A nanobody against a DUF448 domain-containing protein: reading the interface one mutation at a time

Our target is a DUF448 domain-containing protein from Ferrovibrio sp., possibly one domain of a longer chain, with this sequence: MAPRPSKTEPATRRCALTGERLPPDRLIRFRIEADGRLLADPRRALGGRGLWLKPERALLVRLGEEKSAERRALARAAKRMVRLEADFLAAWEQDYRAWCADLRGRVVPAQNKQGETPLMRRLALAEFGLAGLAGIER

Our binder is a nanobody, a single antibody domain of 115 residues, and we start from this sequence: EVQLVESGGGLVQTGDSLRLSCAASGSISGINYMAWFRQAPGKQRELVARVYSTGYIFYADFAKVRFTISRDTAKQTVYLQMSSLRPEDTAVYYCAVRQGGREYWGQGTQVTVSS

The two are predicted to dock like this:
Amino acid sequence: MAPRPSKTEPATRRCALTGERLPPDRLIRFRIEADGRLLADPRRALGGRGLWLKPERALLVRLGEEKSAERRALARAAKRMVRLEADFLAAWEQDYRAWCADLRGRVVPAQNKQGETPLMRRLALAEFGLAGLAGIER
Amino acid sequence: EVQLVESGGGLVQTGDSLRLSCAASGSISGINYMAWFRQAPGKQRELVARVYSTGYIFYADFAKVRFTISRDTAKQTVYLQMSSLRPEDTAVYYCAVRQGGREYWGQGTQVTVSS
């Protein structure tokens, strides 16, 4: 009988800034582009090499400081120089706002009474990421 | 798939103005932002300005006073009005569009500002 997918250990990812291993639903994914820029991947659909960050605004703003420990940790995790545009936090926040709006539009017309739907779970995860990026408490 | 066509570059003198245009076409299904970047010889590409679908606009510090980004949603076109041009503005200017989690780029338009 063929083995079924394992359920003994939940998947984890390492936060590139703190080194902490966390479930993916406590992190936000980024794709490293060929030119070294770090773009948010809220849909987790872009494939290729990804980096994972804790969605905590106080942590993320330190990436804007040249030579911060967080900037160096990011480069080590990426194994290359990472380029951040002057509006990187705003760009990431706006990507998440757009994704949340898209999901909200789908959840309302598809909502079924009685329990969670897969769309509701995706929206909750996206809102968690957005709250961290925007510095908004949940 | 999104295609981008830039126009409006050229050779101008210090103090002149130029208006760059970038038209987006193809499968348009929800543009998150449109942006202008530039790359001077021997330098890394840098953001000039970005306009988001939410209405938020960002300008790099060097562009805040002299450049204006705007968008014509009906034509799916983004513009960069550049005023008081200086030799250090000499670069290839690139249009970028983000849609569906992907970023699309034009081929660039040369702007050369002579002394």

Both chains are numbered sequentially from the first residue shown, so the nanobody numbers do not follow an antibody scheme. Everything here, structures and binding outcomes alike, is computed from modeled complexes; nothing has been measured.

Let's look at the site. The target offers a mixed surface: acidic residues E85, D87 and D95, basic residues R37, R43 and R83, and between them small or greasy patches such as L39, L46, A90 and A91. In the starting model, the binder's CDR2 does much of the work. Its R50 forms salt bridges with target E85 and D87, Y52 hydrogen-bonds to D87 and to the backbone of A91 while resting against A91 and Q94, and F58 covers A86 and D87. From CDR3, R98 pairs with D95 and E103 pairs with R37. N32 in CDR1 hydrogen-bonds to D95. Framework residues F37, Q44 and R45 reach E85 and R83.

We begin in CDR2 with the mutation Y52R. Our model suggests that Y52R severely hinders recognition of the target. The tyrosine's hydrogen bonds to D87 and the A91 backbone, and its contact with A91 and Q94, have no dependable replacement, because the model cannot settle on a placement for this mutant. Opposite charge near D87 might have sounded attractive, but a long, charged chain perhaps suits the small, nonpolar A91 poorly. We keep the starting design.

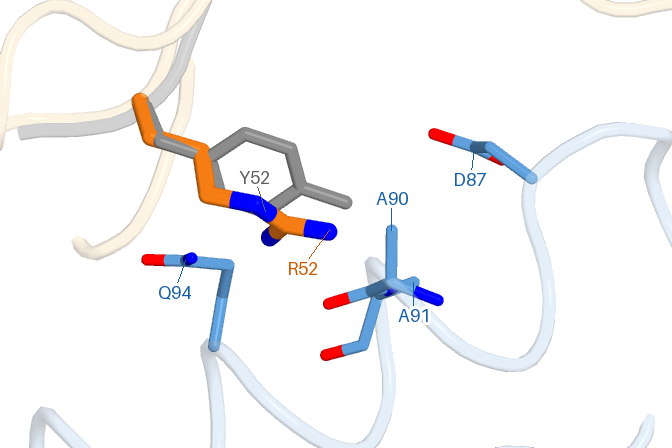
Y52R laid onto the earlier design's pose, near target residues D87, A90, A91 and Q94, with the old side chain gray, the new one orange and the target blue. These views use one predicted model apiece and draw its polar contacts as dashes; the text counts only contacts that most of the models share.

The next mutant stays in CDR2 and carries R50E. Scoring of R50E against the target places it far below the best design so far, as a prediction. R50 was holding E85 and D87 through salt bridges. Glutamate reverses the charge, so it would likely repel those two acids, and no reliable pose emerges. The starting design stays in place.

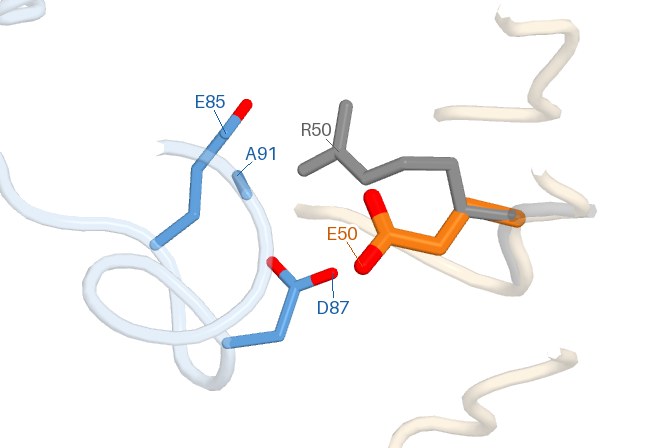
R50E laid onto the earlier design's pose, near target residues E85, D87 and A91.

Back to position 52, now with Y52N. Once the Y52N variant is adopted, the binder is predicted to bind the target about as before. Asparagine gives up the contacts with D87 and A91, but it hydrogen-bonds to Q94 and rests against it, and the neighboring S53 gains a hydrogen bond to Q94 as well. A small polar side chain plausibly suits polar Q94, which may offset what is lost. With no clear gain, the starting design is still our reference.

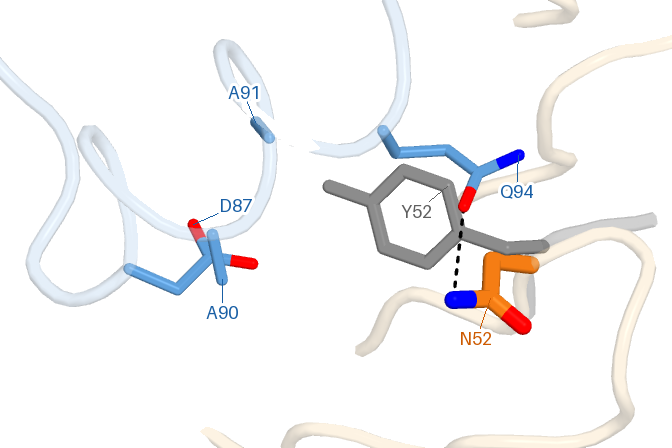
Y52N near target residues D87, A90, A91 and Q94.

We move to CDR3 for R98Y. Our model suggests that R98Y severely hinders recognition of the target. The arginine made a salt bridge with D95, a hydrogen bond to the backbone of A40 and a contact with L39. Tyrosine keeps only L39, and the backbone hydrogen bond from R45 to R83 disappears too. Tyrosine carries no positive charge to answer D95, which probably matters here. The mutation is not carried forward.

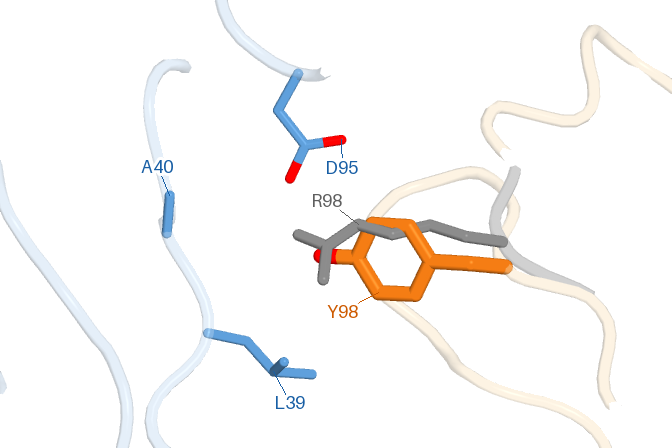
R98Y near target residues L39, A40 and D95.

Position 50 again, this time with R50L. Scoring of R50L against the target places it, by prediction, far below the best design so far. Leucine is greasy and uncharged, so it cannot form the salt bridges that R50 makes with E85 and D87. The likely cost is two acids left without their partner, and the model finds no trustworthy pose. We stay with the starting design.

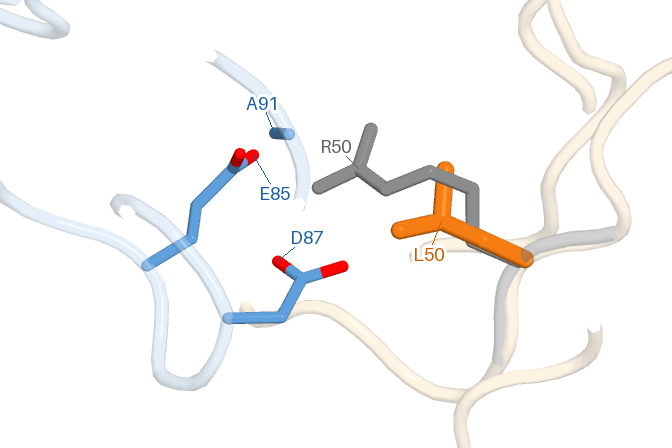
R50L laid onto the earlier design's pose, near target residues E85, D87 and A91.

Another mutant at the same position carries R50W. Once the R50W variant is adopted, the binder is predicted to bind the target far more loosely. Tryptophan brings a large aromatic surface but no positive charge, and size does not appear to substitute for the salt bridges to E85 and D87. Again the modeled placement is unreliable, and the starting design remains the reference.

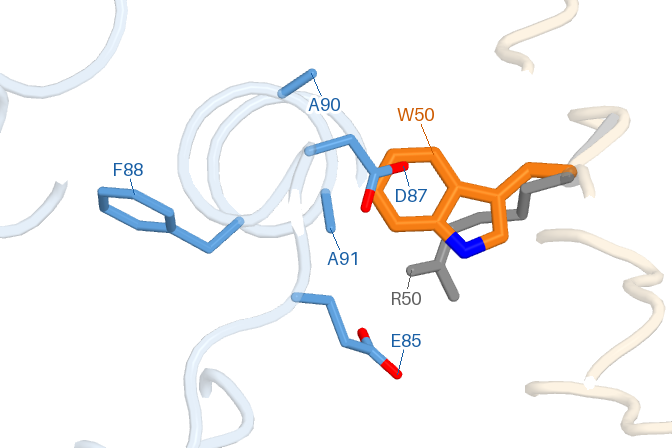
R50W laid onto the earlier design's pose, near target residues E85, D87, F88, A90 and A91.

Now S53D, one step along CDR2 from Y52. Our model suggests that S53D enhances recognition of the target. The change in contacts is modest: S53 had no steady contact, D53 only grazes Q94, and Y52 now also rests against A90. Those contacts are too slight to explain the gain fully, so we leave the cause open. S53D is carried forward, and this mutant becomes the best design so far.

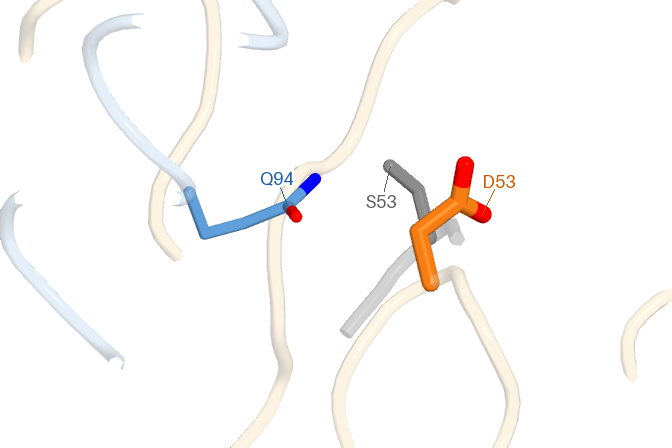
S53D near target residue Q94.

On that new background we try R50N. Scoring of R50N against the target places it far below the best design so far, again a prediction. Asparagine is polar, yet it is shorter than arginine and uncharged. Polarity alone seems insufficient where E85 and D87 had a positive partner, and no confident placement comes out. The S53D design stays.

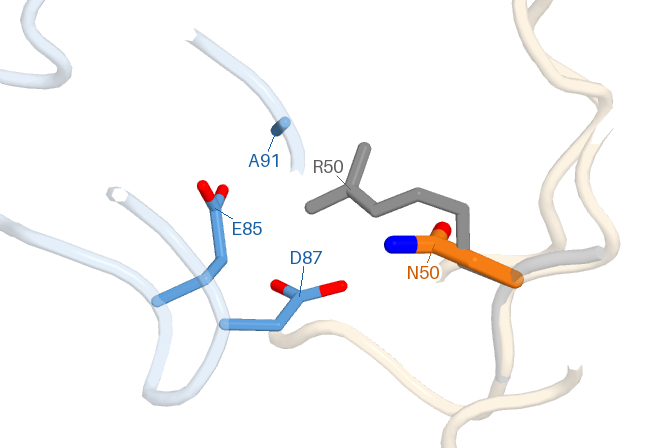
R50N laid onto the earlier design's pose, near target residues E85, D87 and A91.

In CDR3, the next mutant carries G101L. Once the G101L variant is adopted, the binder is predicted to bind the target far more loosely. G101 had only marginal contact with R43 and L46, while L101 rests against the target's P42 and W99. So this mutant fares badly despite gaining greasy contacts. One possible reason is that the added bulk is poorly accommodated at a spot where glycine has no side chain. We keep the S53D design.

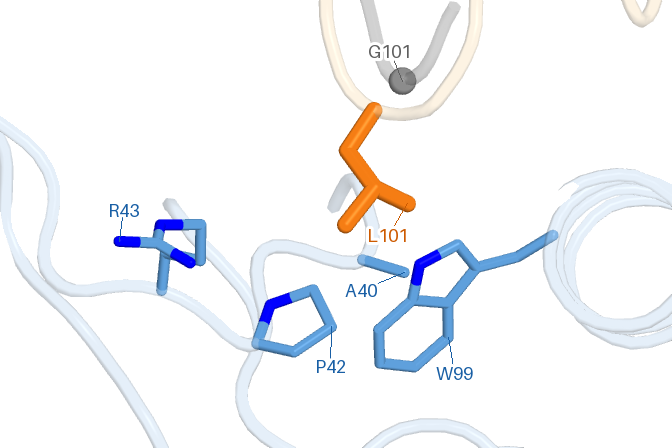
G101L near target residues A40, P42, R43 and W99.

R50E returns, now alongside S53D. Our model suggests that R50E severely hinders recognition of the target in this background too. The salt bridges from R50 to E85 and D87 are again replaced by a negative charge facing negative charges, and repulsion is the simplest inference. No settled pose appears, and the S53D design is unchanged.

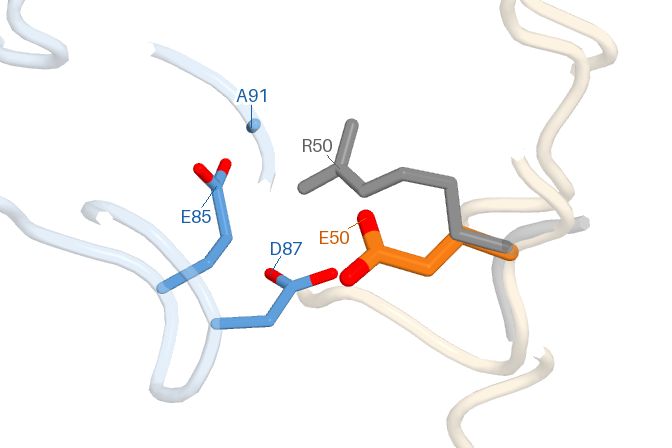
R50E laid onto the earlier design's pose, near target residues E85, D87 and A91.

We turn to CDR1 and N32T. Scoring of N32T against the target places it above the best design so far, as a prediction. N32 rested against Q94 and hydrogen-bonded to D95; T32 keeps the Q94 contact and loses the hydrogen bond. A lost bond does not explain a gain, so the listed contacts leave the reason open. N32T joins S53D, and the double mutant becomes the best design so far.

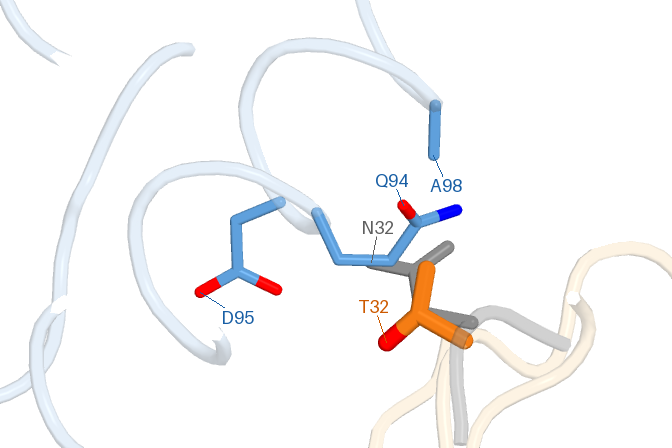
N32T near target residues Q94, D95 and A98.

Position 52 comes back with Y52W. Once the Y52W variant is adopted, the binder is predicted to bind the target more loosely. Tryptophan still rests against A91 and Q94, but the contact with A90 and the hydrogen bonds to D87 and the A91 backbone are gone. Nearby, T54 and Y56 gain contacts with Q94 and A90, while T32, F37 and L47 lose some of theirs. Since Y52N also gave up those hydrogen bonds and held level, their loss alone is a weak explanation; tryptophan's larger size may contribute. The mutation is dropped.

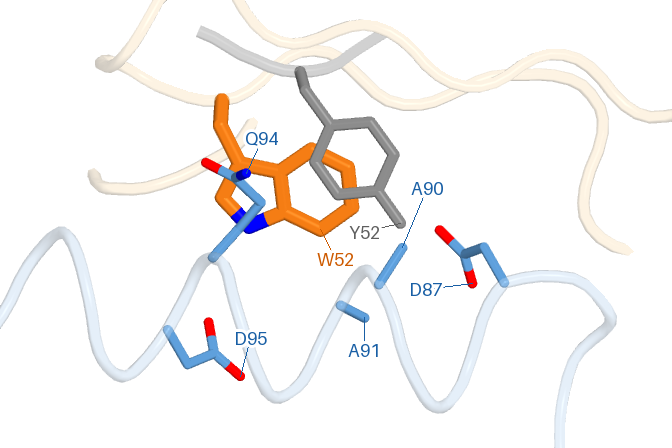
Y52W near target residues D87, A90, A91, Q94 and D95.

Still in CDR2, we test T54I. Our model suggests that T54I does not appreciably affect recognition of the target. T54 only brushes Q94, whereas I54 rests against it more fully. In exchange, D53 loses its hydrogen bond to Q94. A greasy contact gained for a polar one lost could plausibly cancel out. The double mutant remains the reference.

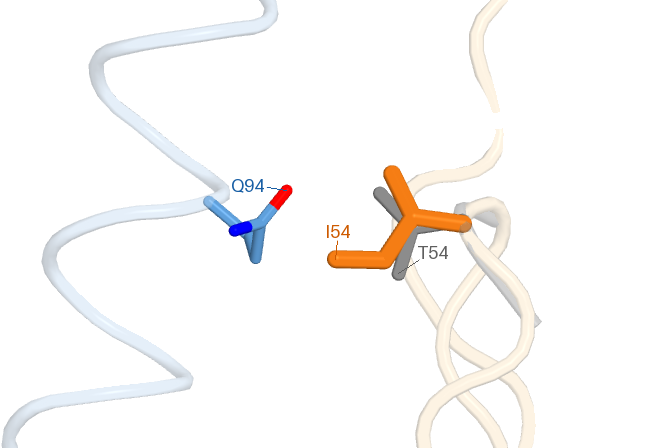
T54I near target residue Q94.

R98Y is tried again, now on the double mutant. Scoring of R98Y against the target places it far below the best design so far, by prediction. This time tyrosine keeps the hydrogen bond to the A40 backbone and gains contact with L39, but the salt bridge to D95 is still lost. That loss is shared by both R98Y mutants, which makes the missing positive charge the more likely culprit. We do not carry it forward.

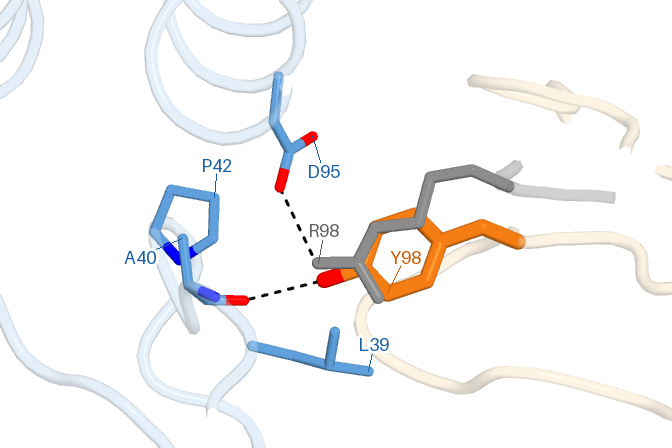
R98Y near target residues L39, A40, P42 and D95.

Further along CDR3 comes R102F. Once the R102F variant is adopted, the binder is predicted to bind the target about as before. Both R102 and F102 rest against L46. The aromatic ring may suit that greasy neighbor, but it brings no listed contact beyond the one arginine already had. The double mutant stays.

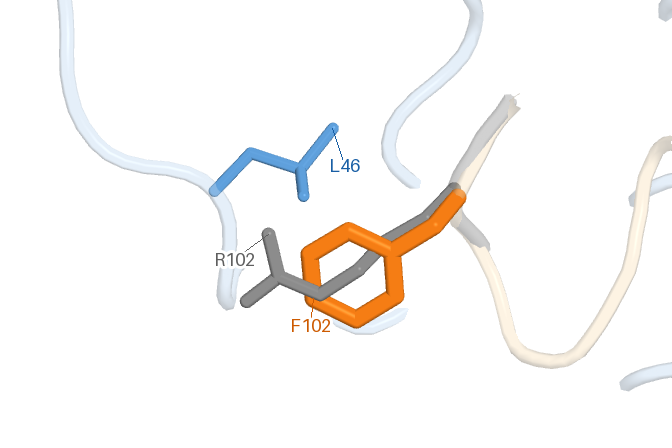
R102F near target residue L46.

Position 101 returns with G101S. Our model suggests that G101S severely hinders recognition of the target. Serine makes a new hydrogen bond to D41 and rests against it, yet the mutant falls far behind. As with leucine, a new contact does not rescue it, and the likeliest shared reason is that even a small side chain is unwelcome here. The reference does not change.

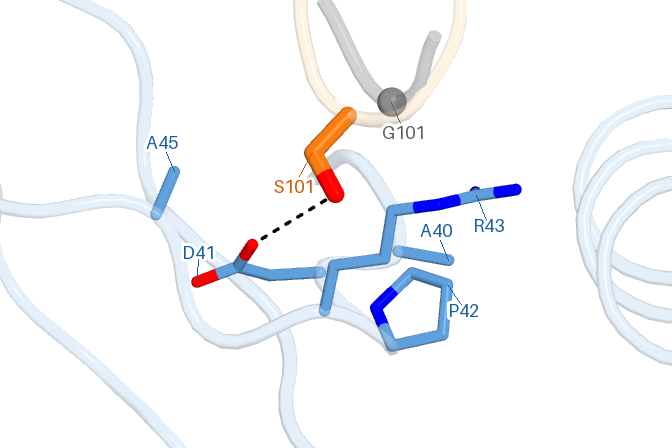
G101S near target residues A40, D41, P42, R43 and A45.

At position 102 again, we have R102M. Scoring of R102M against the target places it about level with the best design so far, as a prediction. Methionine only skims L46, where arginine rested against it more firmly. That this costs so little suggests the contact carries little weight. R102 is retained.

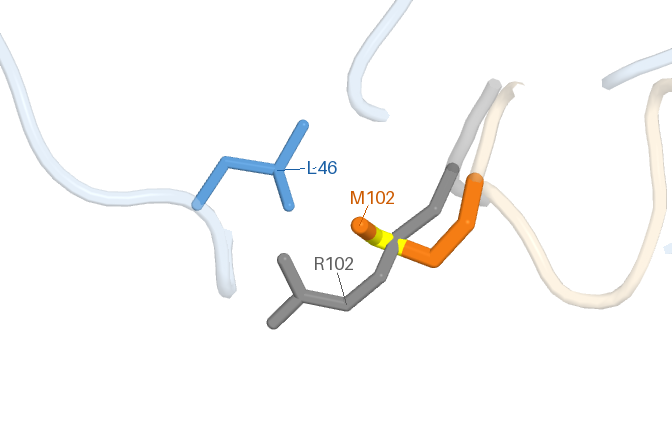
R102M near target residue L46.

The overall best is therefore the starting nanobody with S53D and N32T together, predicted to be far better than the start, with a confident modeled interface: EVQLVESGGGLVQTGDSLRLSCAASGSISGITYMAWFRQAPGKQRELVARVYDTGYIFYADFAKVRFTISRDTAKQTVYLQMSSLRPEDTAVYYCAVRQGGREYWGQGTQVTVSS

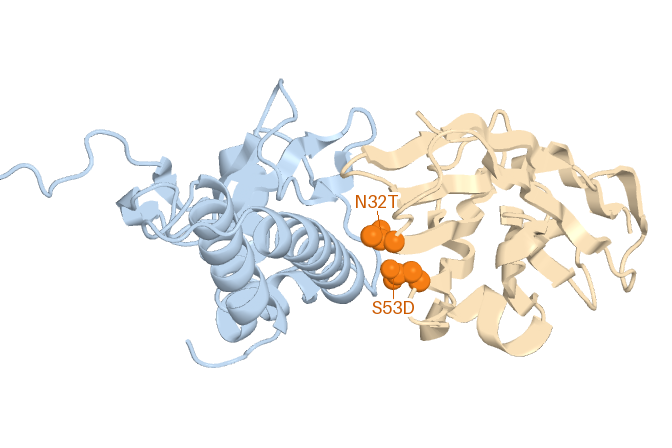
The whole final complex, with the target pale blue, the binder pale orange and the side chains that differ from the start shown as orange spheres.

So what does this target want from a binder? The predictions favor a positive charge at position 50, facing E85 and D87: glutamate, leucine, tryptophan and asparagine all fail badly there. They also favor arginine at 98, opposite D95, where tyrosine fails in both backgrounds. Position 101 favors glycine, and side chains there are best avoided, even ones that find new contacts. At 52, tyrosine or asparagine is acceptable, while arginine and tryptophan are not favored. Aspartate at 53 and threonine at 32 are each predicted to help, though their contacts do not tell us why. Positions 54 and 102 look tolerant of the changes tried. The modeled contacts of F37, Q44, R45, F58 and E103 persist in the final design, but none was mutated, so their importance remains untested. The broader lesson is to match the target's acids with positive charge first, and not to assume that an extra contact means better binding.